# Design review: a minibinder for a CheX-like domain protein

The target is a chemotaxis phosphatase CheX-like domain-containing protein from Pseudomonadota.

Target sequence: MSDLNETEIKVFIDAVTNYFNQLTQETAQVRGAFLDDNSGTVPVYDYSGQISISGQFRGTITVSAPRAMIRHLLLALNESDQSDANLRDTVGELANTLAGNARKHFGGDMEISVPKTAAGAISNSGSRKRPYVIMVSWKTYSASLVVDIERLD

Starting binder sequence: SKEKERQIKILYNYFVMVVNTNSDNYDQVLEKYKKEPSKQLEDDLKYYAAKIEKATDHFITKVAEVLAQ

All structures and binding outcomes here are computed predictions, not measurements.

## Step 1: Gln28 to Leu and Ala68 to Ser

Introducing Gln28 to Leu and Ala68 to Ser into the binder is predicted to leave binding about the same. On helix 1, Gln28 hydrogen-bonds to the target's Arg103 and Met110 backbone. Leucine gives up those bonds but still rests against Arg103, which suggests they are dispensable. Position 68, on helix 2, makes no lasting target contact either way. The starting design remains the current lead.

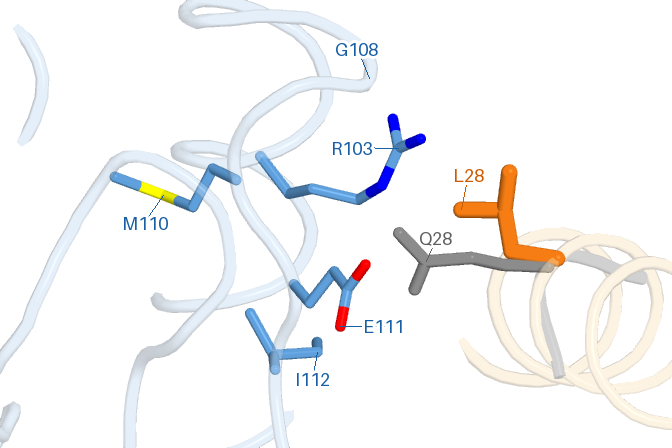
Gln28 to Leu, with the old side chain gray, the new one orange and target residues, including Arg103 and Met110, blue. In every panel, a dashed line is a polar contact in that particular model; the text goes by what most predictions agree on, which may be fewer bonds.

## Step 2: Gln28 to Arg

Predicted binding for the Gln28 to Arg variant is stronger than for the current lead. Arginine loses glutamine's hydrogen bonds but lies along target Arg103 and forms a salt bridge with target Glu111. That bridge plausibly outweighs both the like charge of Arg103 and the losses elsewhere, where binder Met17 leaves target Leu23 and binder Asp24 leaves target Lys104. Arg28 is carried forward.

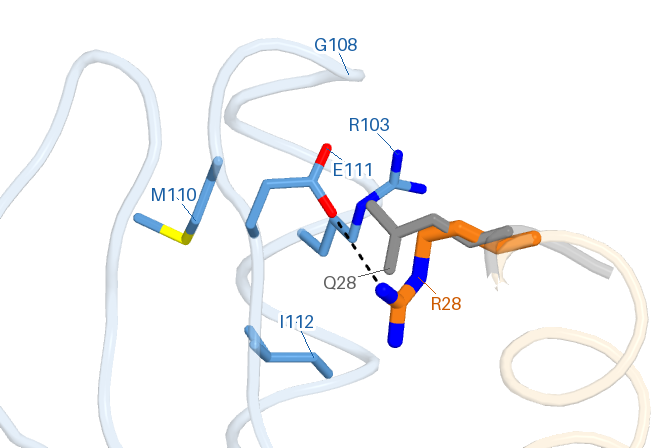
Gln28 to Arg beside target Arg103, Met110 and Glu111.

## Step 3: Asn13 to Tyr and Tyr14 to Glu

Here Asn13 to Tyr and Tyr14 to Glu are examined, and modelled binding is greatly diminished. On helix 1, Asn13 hydrogen-bonds to the backbone of target Gln22, whereas Tyr13 only grazes that residue. Tyr14 lies against target Leu23 and Leu77, but Glu14 keeps only Leu23. A charge among leucines is probably costly, though either substitution could be responsible. Neither is kept.

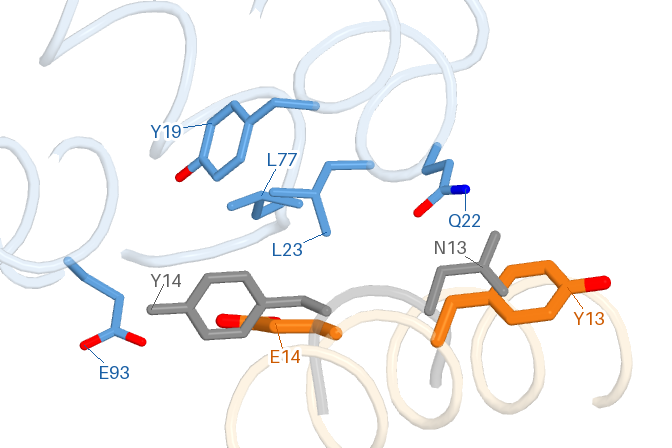
Asn13 to Tyr and Tyr14 to Glu near target Gln22, Leu23 and Leu77.

## Step 4: Tyr48 to Phe

If Tyr48 to Phe is made, binding is expected to be poorer. Either ring on helix 2 contacts target Val114, and binder Asp24 even regains its salt bridge with target Lys104. The hydroxyl appears to matter, but the contacts do not show why. Tyr48 stays.

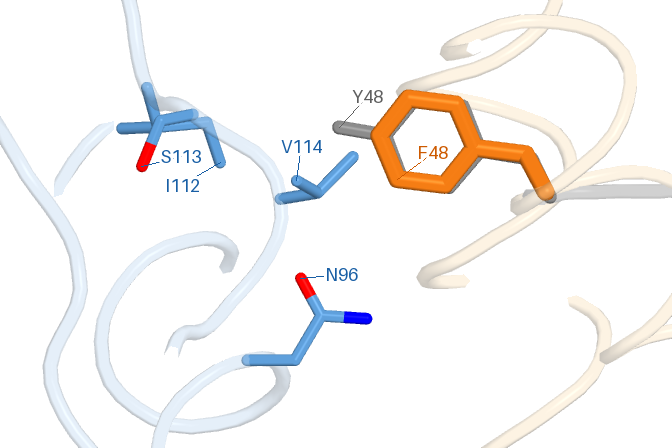
Tyr48 to Phe with target Asn96, Ile112, Ser113 and Val114.

## Step 5: Tyr14 to Met and Glu65 to Asn

Note that Tyr14 to Met with Glu65 to Asn is expected to weaken the complex greatly. Methionine still reaches target Leu23 and Leu77, but binder Leu11 loses its contact with Leu77 and binder His58 its hydrogen bond to that backbone, while binder Ile10 moves into contact. A flexible chain may support this patch less well than a ring. On helix 2, Asn65 also loses a faint contact with target Asn78, so the cause is uncertain. Both are dropped.

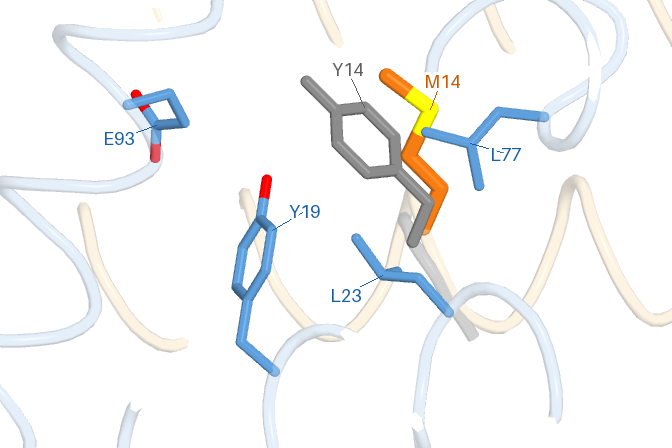
Tyr14 to Met among target Tyr19, Leu23, Leu77 and Glu93.

## Step 6: Ile10 to Trp and Met17 to Lys

With Ile10 to Trp and Met17 to Lys in place, the target is predicted to be engaged far worse than by the current lead. Both sit on helix 1, where position 10 only skims the target before and after. Met17 fits against target Tyr19, Gln22 and Thr97. Lysine keeps Tyr19, reaches Leu23 and hydrogen-bonds to Gln22, but leaves Thr97, and binder Asn13 loses its bond to the target backbone. Partly burying a charge is a plausible cause. Neither is kept.

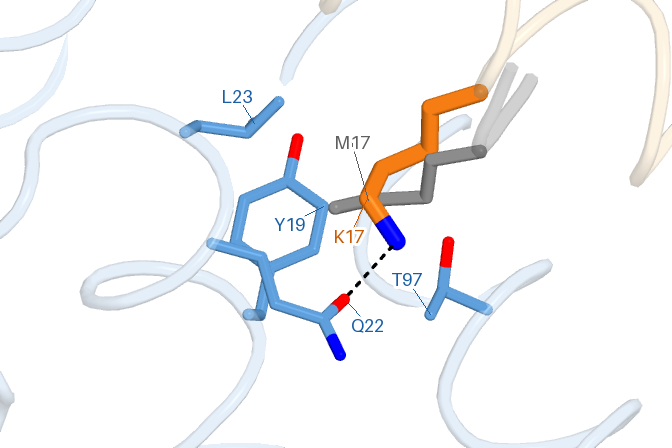
Met17 to Lys among target Tyr19, Gln22, Leu23 and Thr97.

## Step 7: Val18 to Phe and His58 to Phe

Introducing Val18 to Phe and His58 to Phe is predicted to lower binding. On helix 1, Phe18 meets target Glu93 as valine does, placing more nonpolar bulk beside an acid. On helix 2, Phe58 lies against target Leu77 and Glu79 without histidine's hydrogen bonds to them, while binder Lys62 gains a salt bridge to Glu79. Either the bulk or the missing bonds could contribute, and the current lead is unchanged.

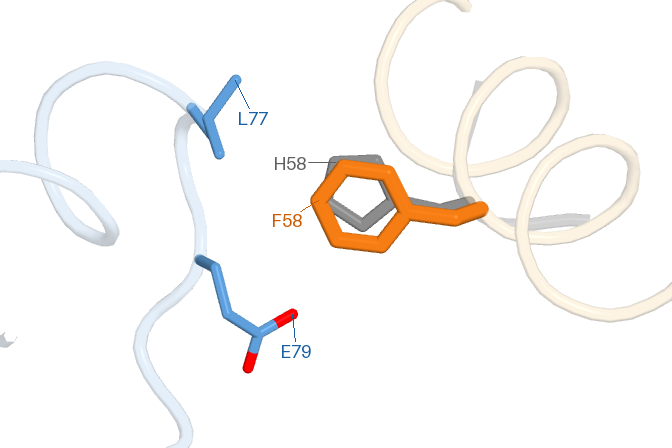
His58 to Phe beside target Leu77 and Glu79.

## Step 8: Lys32 to Tyr and Tyr47 to Asp

For the variant with Lys32 to Tyr and Tyr47 to Asp, computed binding is far weaker than for the current lead. The binder cannot be placed reliably, so its new contacts are unknown. In the current lead, Lys32 on helix 1 pairs with target Glu111, and Tyr47 on helix 2 covers target Val114 and Pro115. Tyrosine cannot form that salt bridge, and aspartate is probably a poor partner for those nonpolar loop residues. Both are dropped.

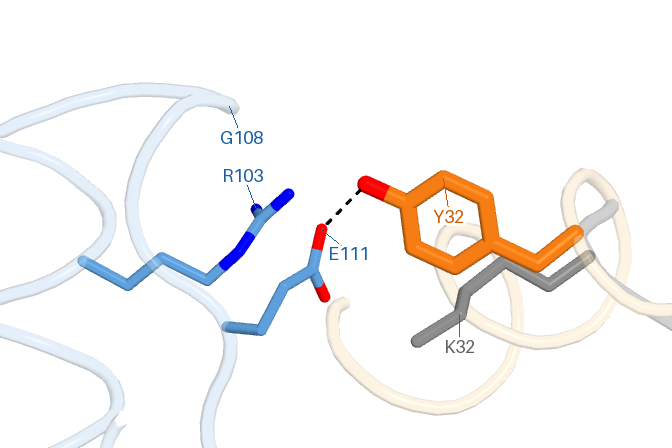
Lys32 to Tyr with target Arg103, Gly108 and Glu111.

## Step 9: Tyr33 to Ser and His58 to Phe

Here Tyr33 to Ser and His58 to Phe are examined, and predicted binding is enhanced. Phe58 again trades hydrogen bonds for close packing against target Leu77 and Glu79, and binder Lys62 again bridges to Glu79. Binder Met17 recovers target Leu23, although binder Lys32 loses its bridge to target Glu111. Position 33, on helix 1, has no consistent target contact either way.

The contrast with step 7 suggests that Phe18 is harmful, that Ser33 helps indirectly, or both; Phe58 is not tested alone. Ser33 and Phe58 are carried forward.

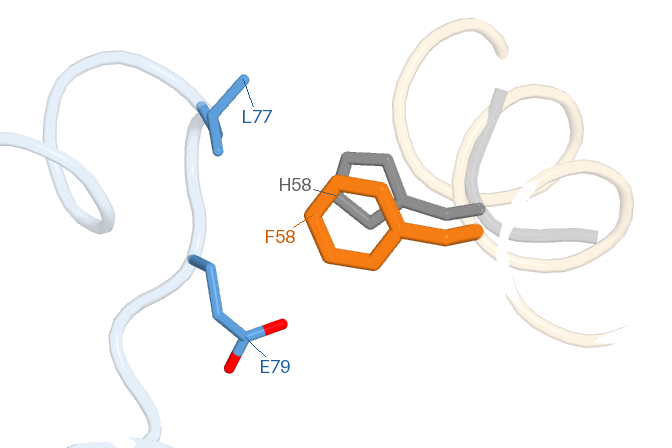
His58 to Phe with target Leu77 and Glu79.

## Step 10: Asn22 to His

If Asn22 to His is made, modelled binding is poorer. Asn22, on helix 1, hydrogen-bonds to target Glu93 and Asn96. Histidine keeps the bond to Glu93 but merely leans on Asn96, and binder Asn25 also loses its bond to Asn96. The larger ring seems to disturb a closely fitted polar network, even though binder Tyr47 picks up a bond to Asn96. Asn22 stays.

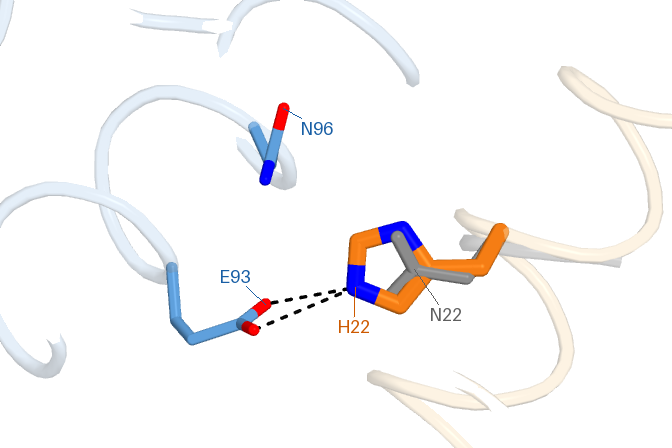
Asn22 to His beside target Glu93 and Asn96.

## Step 11: Gln7 to Ser and Lys51 to Arg

Note that Gln7 to Ser with Lys51 to Arg is expected to strengthen the complex. On helix 2, Lys51 forms a salt bridge with target Asp89, while arginine's broader charged group spans Asp89 and Glu93. Position 7, on helix 1, stays peripheral, brushing target Asn78 and, as serine, Ala76 too. The added bridge is the likelier explanation, though it is not isolated. Both join the current lead.

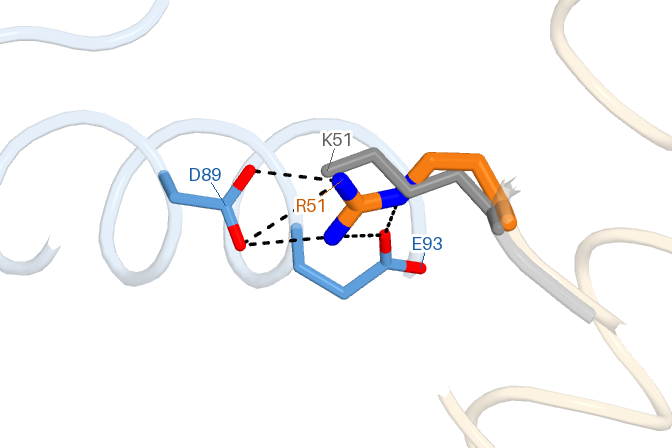
Lys51 to Arg beside target Asp89 and Glu93.

## Step 12: Lys62 to Tyr

With Lys62 to Tyr in place, the target is predicted to be engaged far worse. From helix 2, Lys62 lies along a target loop, hydrogen-bonding to the Asn78 backbone and forming a salt bridge with Glu79. Tyrosine only rests against Asn78, and binder Glu65 and Val66 lose their holds on that residue. The loop appears to need a positive hydrogen-bond donor here. Lys62 stays.

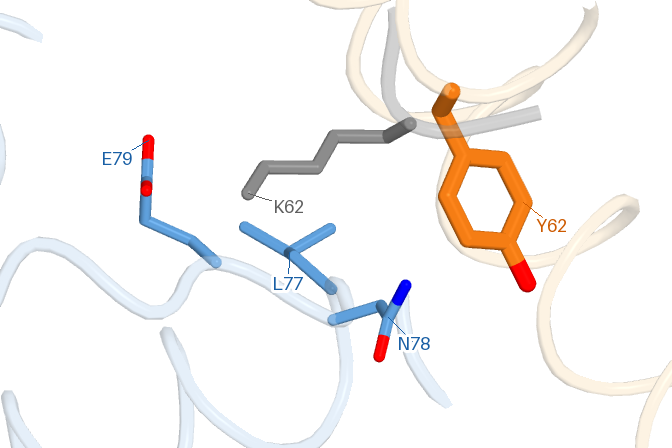
Lys62 to Tyr near target Leu77, Asn78 and Glu79.

## Step 13: Tyr14 to Ile and Thr21 to Ser

Introducing Tyr14 to Ile and Thr21 to Ser is predicted to lower binding sharply. Isoleucine keeps contact with target Leu23 and Leu77, but binder Met17 slips off Leu23. Further along helix 1, serine only brushes target Asn96, where threonine sits snugly, and binder Asn25 loses its bond to it. Smaller side chains may leave this face underfilled. As in step 5, a nonpolar replacement may not match Tyr14, though the partner substitution clouds that reading. Neither is kept.

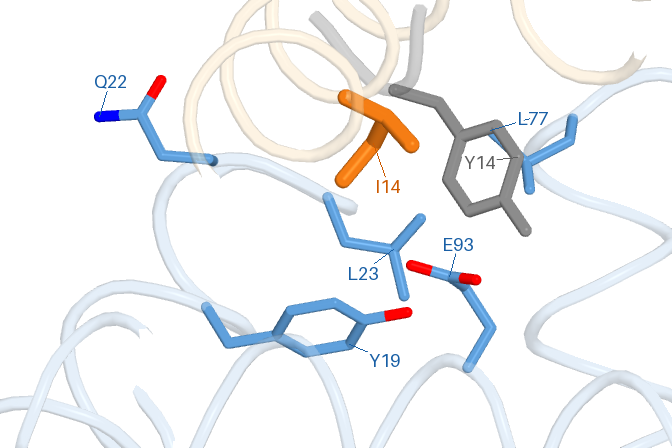
Tyr14 to Ile with target Tyr19, Leu23 and Leu77.

## Step 14: Met17 to Trp and Glu65 to Thr

For the variant with Met17 to Trp and Glu65 to Thr, predicted binding strength is far below that of the current lead. Tryptophan keeps target Tyr19, Gln22 and Thr97 but exchanges Leu23 for Asn18, perhaps because its rigid ring cannot settle as methionine does. Thr65 loses glutamate's hydrogen bond to target Asn78, and binder Gln69 loses its own. Either site could explain the drop, and both substitutions are discarded.

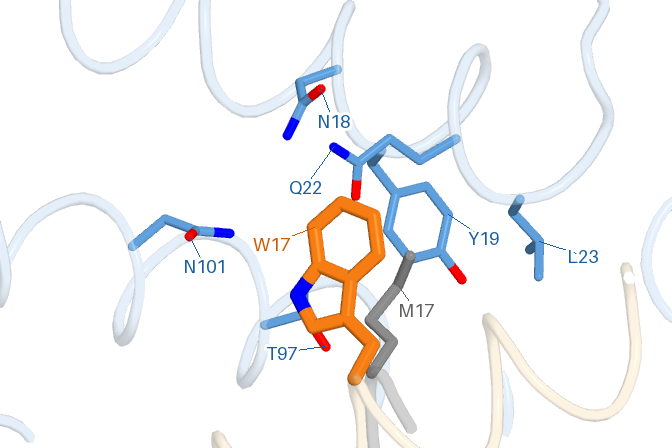
Met17 to Trp among target Asn18, Tyr19, Gln22, Leu23 and Thr97.

## Step 15: Ile10 to Trp

Here Ile10 to Trp is examined alone, and computed binding is essentially unaffected. Isoleucine contacts target Ala76, while tryptophan also reaches target Leu23, Thr24, Leu73 and Trp138. The contacts do not explain why this wider footprint brings no gain. The result points toward Lys17 as the problem in step 6, although the background and the tryptophan's contacts differ there. Ile10 stays.

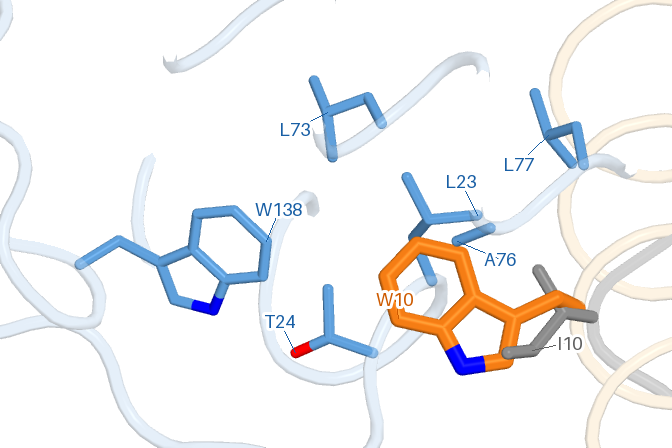
Ile10 to Trp near target Leu23, Thr24, Leu73, Ala76 and Trp138.

## Step 16: Lys32 to Arg

If Lys32 to Arg is made, binding is expected to be comparable. Lys32 now makes only glancing contact with target Glu111, and arginine restores a salt bridge. Binder Arg28 already pairs with that glutamate, which may leave little to gain. The current lead is unchanged.

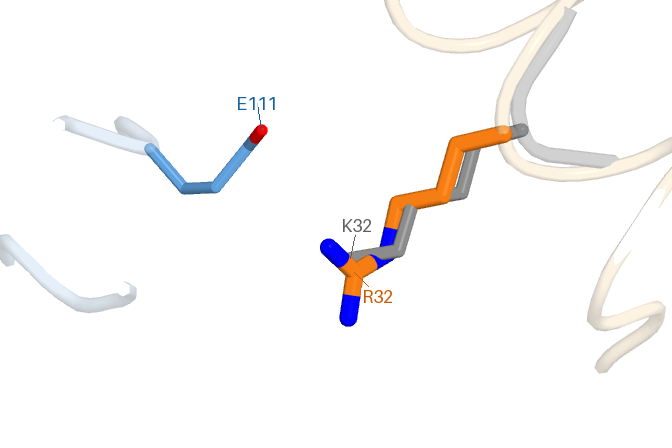
Lys32 to Arg beside target Glu111.

## Step 17: Asn13 to Phe and Lys62 to Arg

Note that Asn13 to Phe with Lys62 to Arg is expected to weaken the complex greatly. Arg62 preserves lysine's interactions with target Asn78 and Glu79. Phe13 loses the hydrogen bond to the backbone of target Gln22, and binder Met17 comes away from target Gln22 and Leu23. This echoes step 3 and makes the ring at position 13 the likelier cause, without clearing Arg62. Neither is kept.

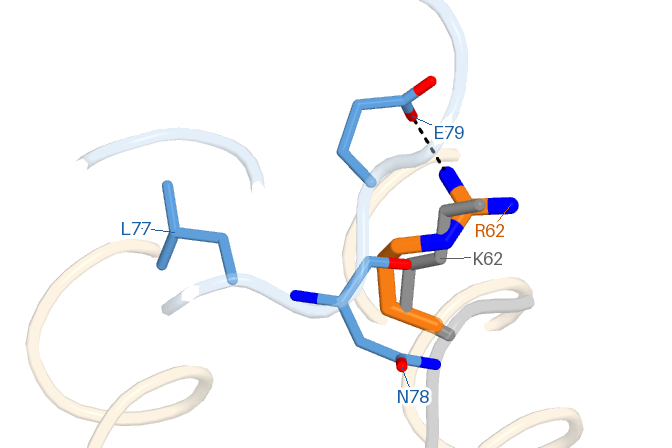
Lys62 to Arg near target Leu77, Asn78 and Glu79.

## What this target wants from a binder

The best design is the lead from step 11, predicted to bind far better than the start. It carries Gln7 to Ser, Gln28 to Arg, Tyr33 to Ser, Lys51 to Arg and His58 to Phe.

Final binder sequence: SKEKERSIKILYNYFVMVVNTNSDNYDRVLEKSKKEPSKQLEDDLKYYAARIEKATDFFITKVAEVLAQ

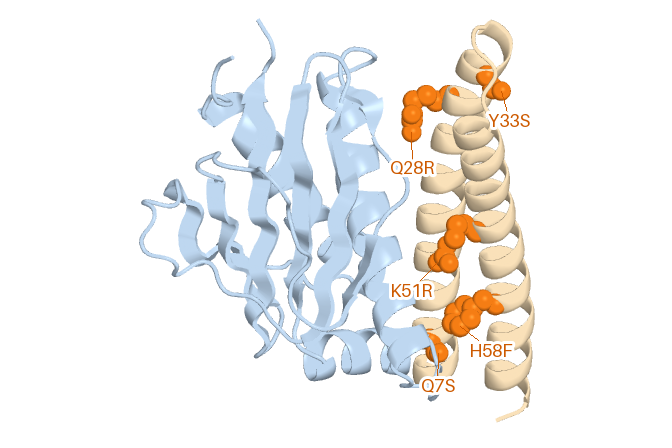
The final complex, with the target pale blue, the binder pale orange and side chains that differ from the start as orange spheres.

The predictions favor long, positive binder side chains facing the target's acids: Arg28 at Glu111, Arg51 at Asp89 and Glu93, and Lys62 at Glu79. Single substitutions support Arg28 and Lys62, while Arg51 is supported only as part of a pair.

They also favor fitted, uncharged cover for the target's nonpolar patches. Binder Tyr14 and Met17 share target Leu23, binder Leu11, Tyr14 and Phe58 surround target Leu77, and binder Tyr47 and Tyr48 cover target Val114, with tyrosine preferred over phenylalanine at 48. Compact amides suit the polar sites, with binder Asn13 at the backbone of target Gln22, and binder Asn22 and Asn25 at target Asn96.

The predictions argue against histidine at binder position 22 and tyrosine at 62. On the weaker evidence of paired substitutions, they also disfavor rings at 13 or 18, replacing Tyr14, charge or great bulk at 17, and an acid at 47. Extra contact from Trp10 or Arg32 brings no predicted benefit.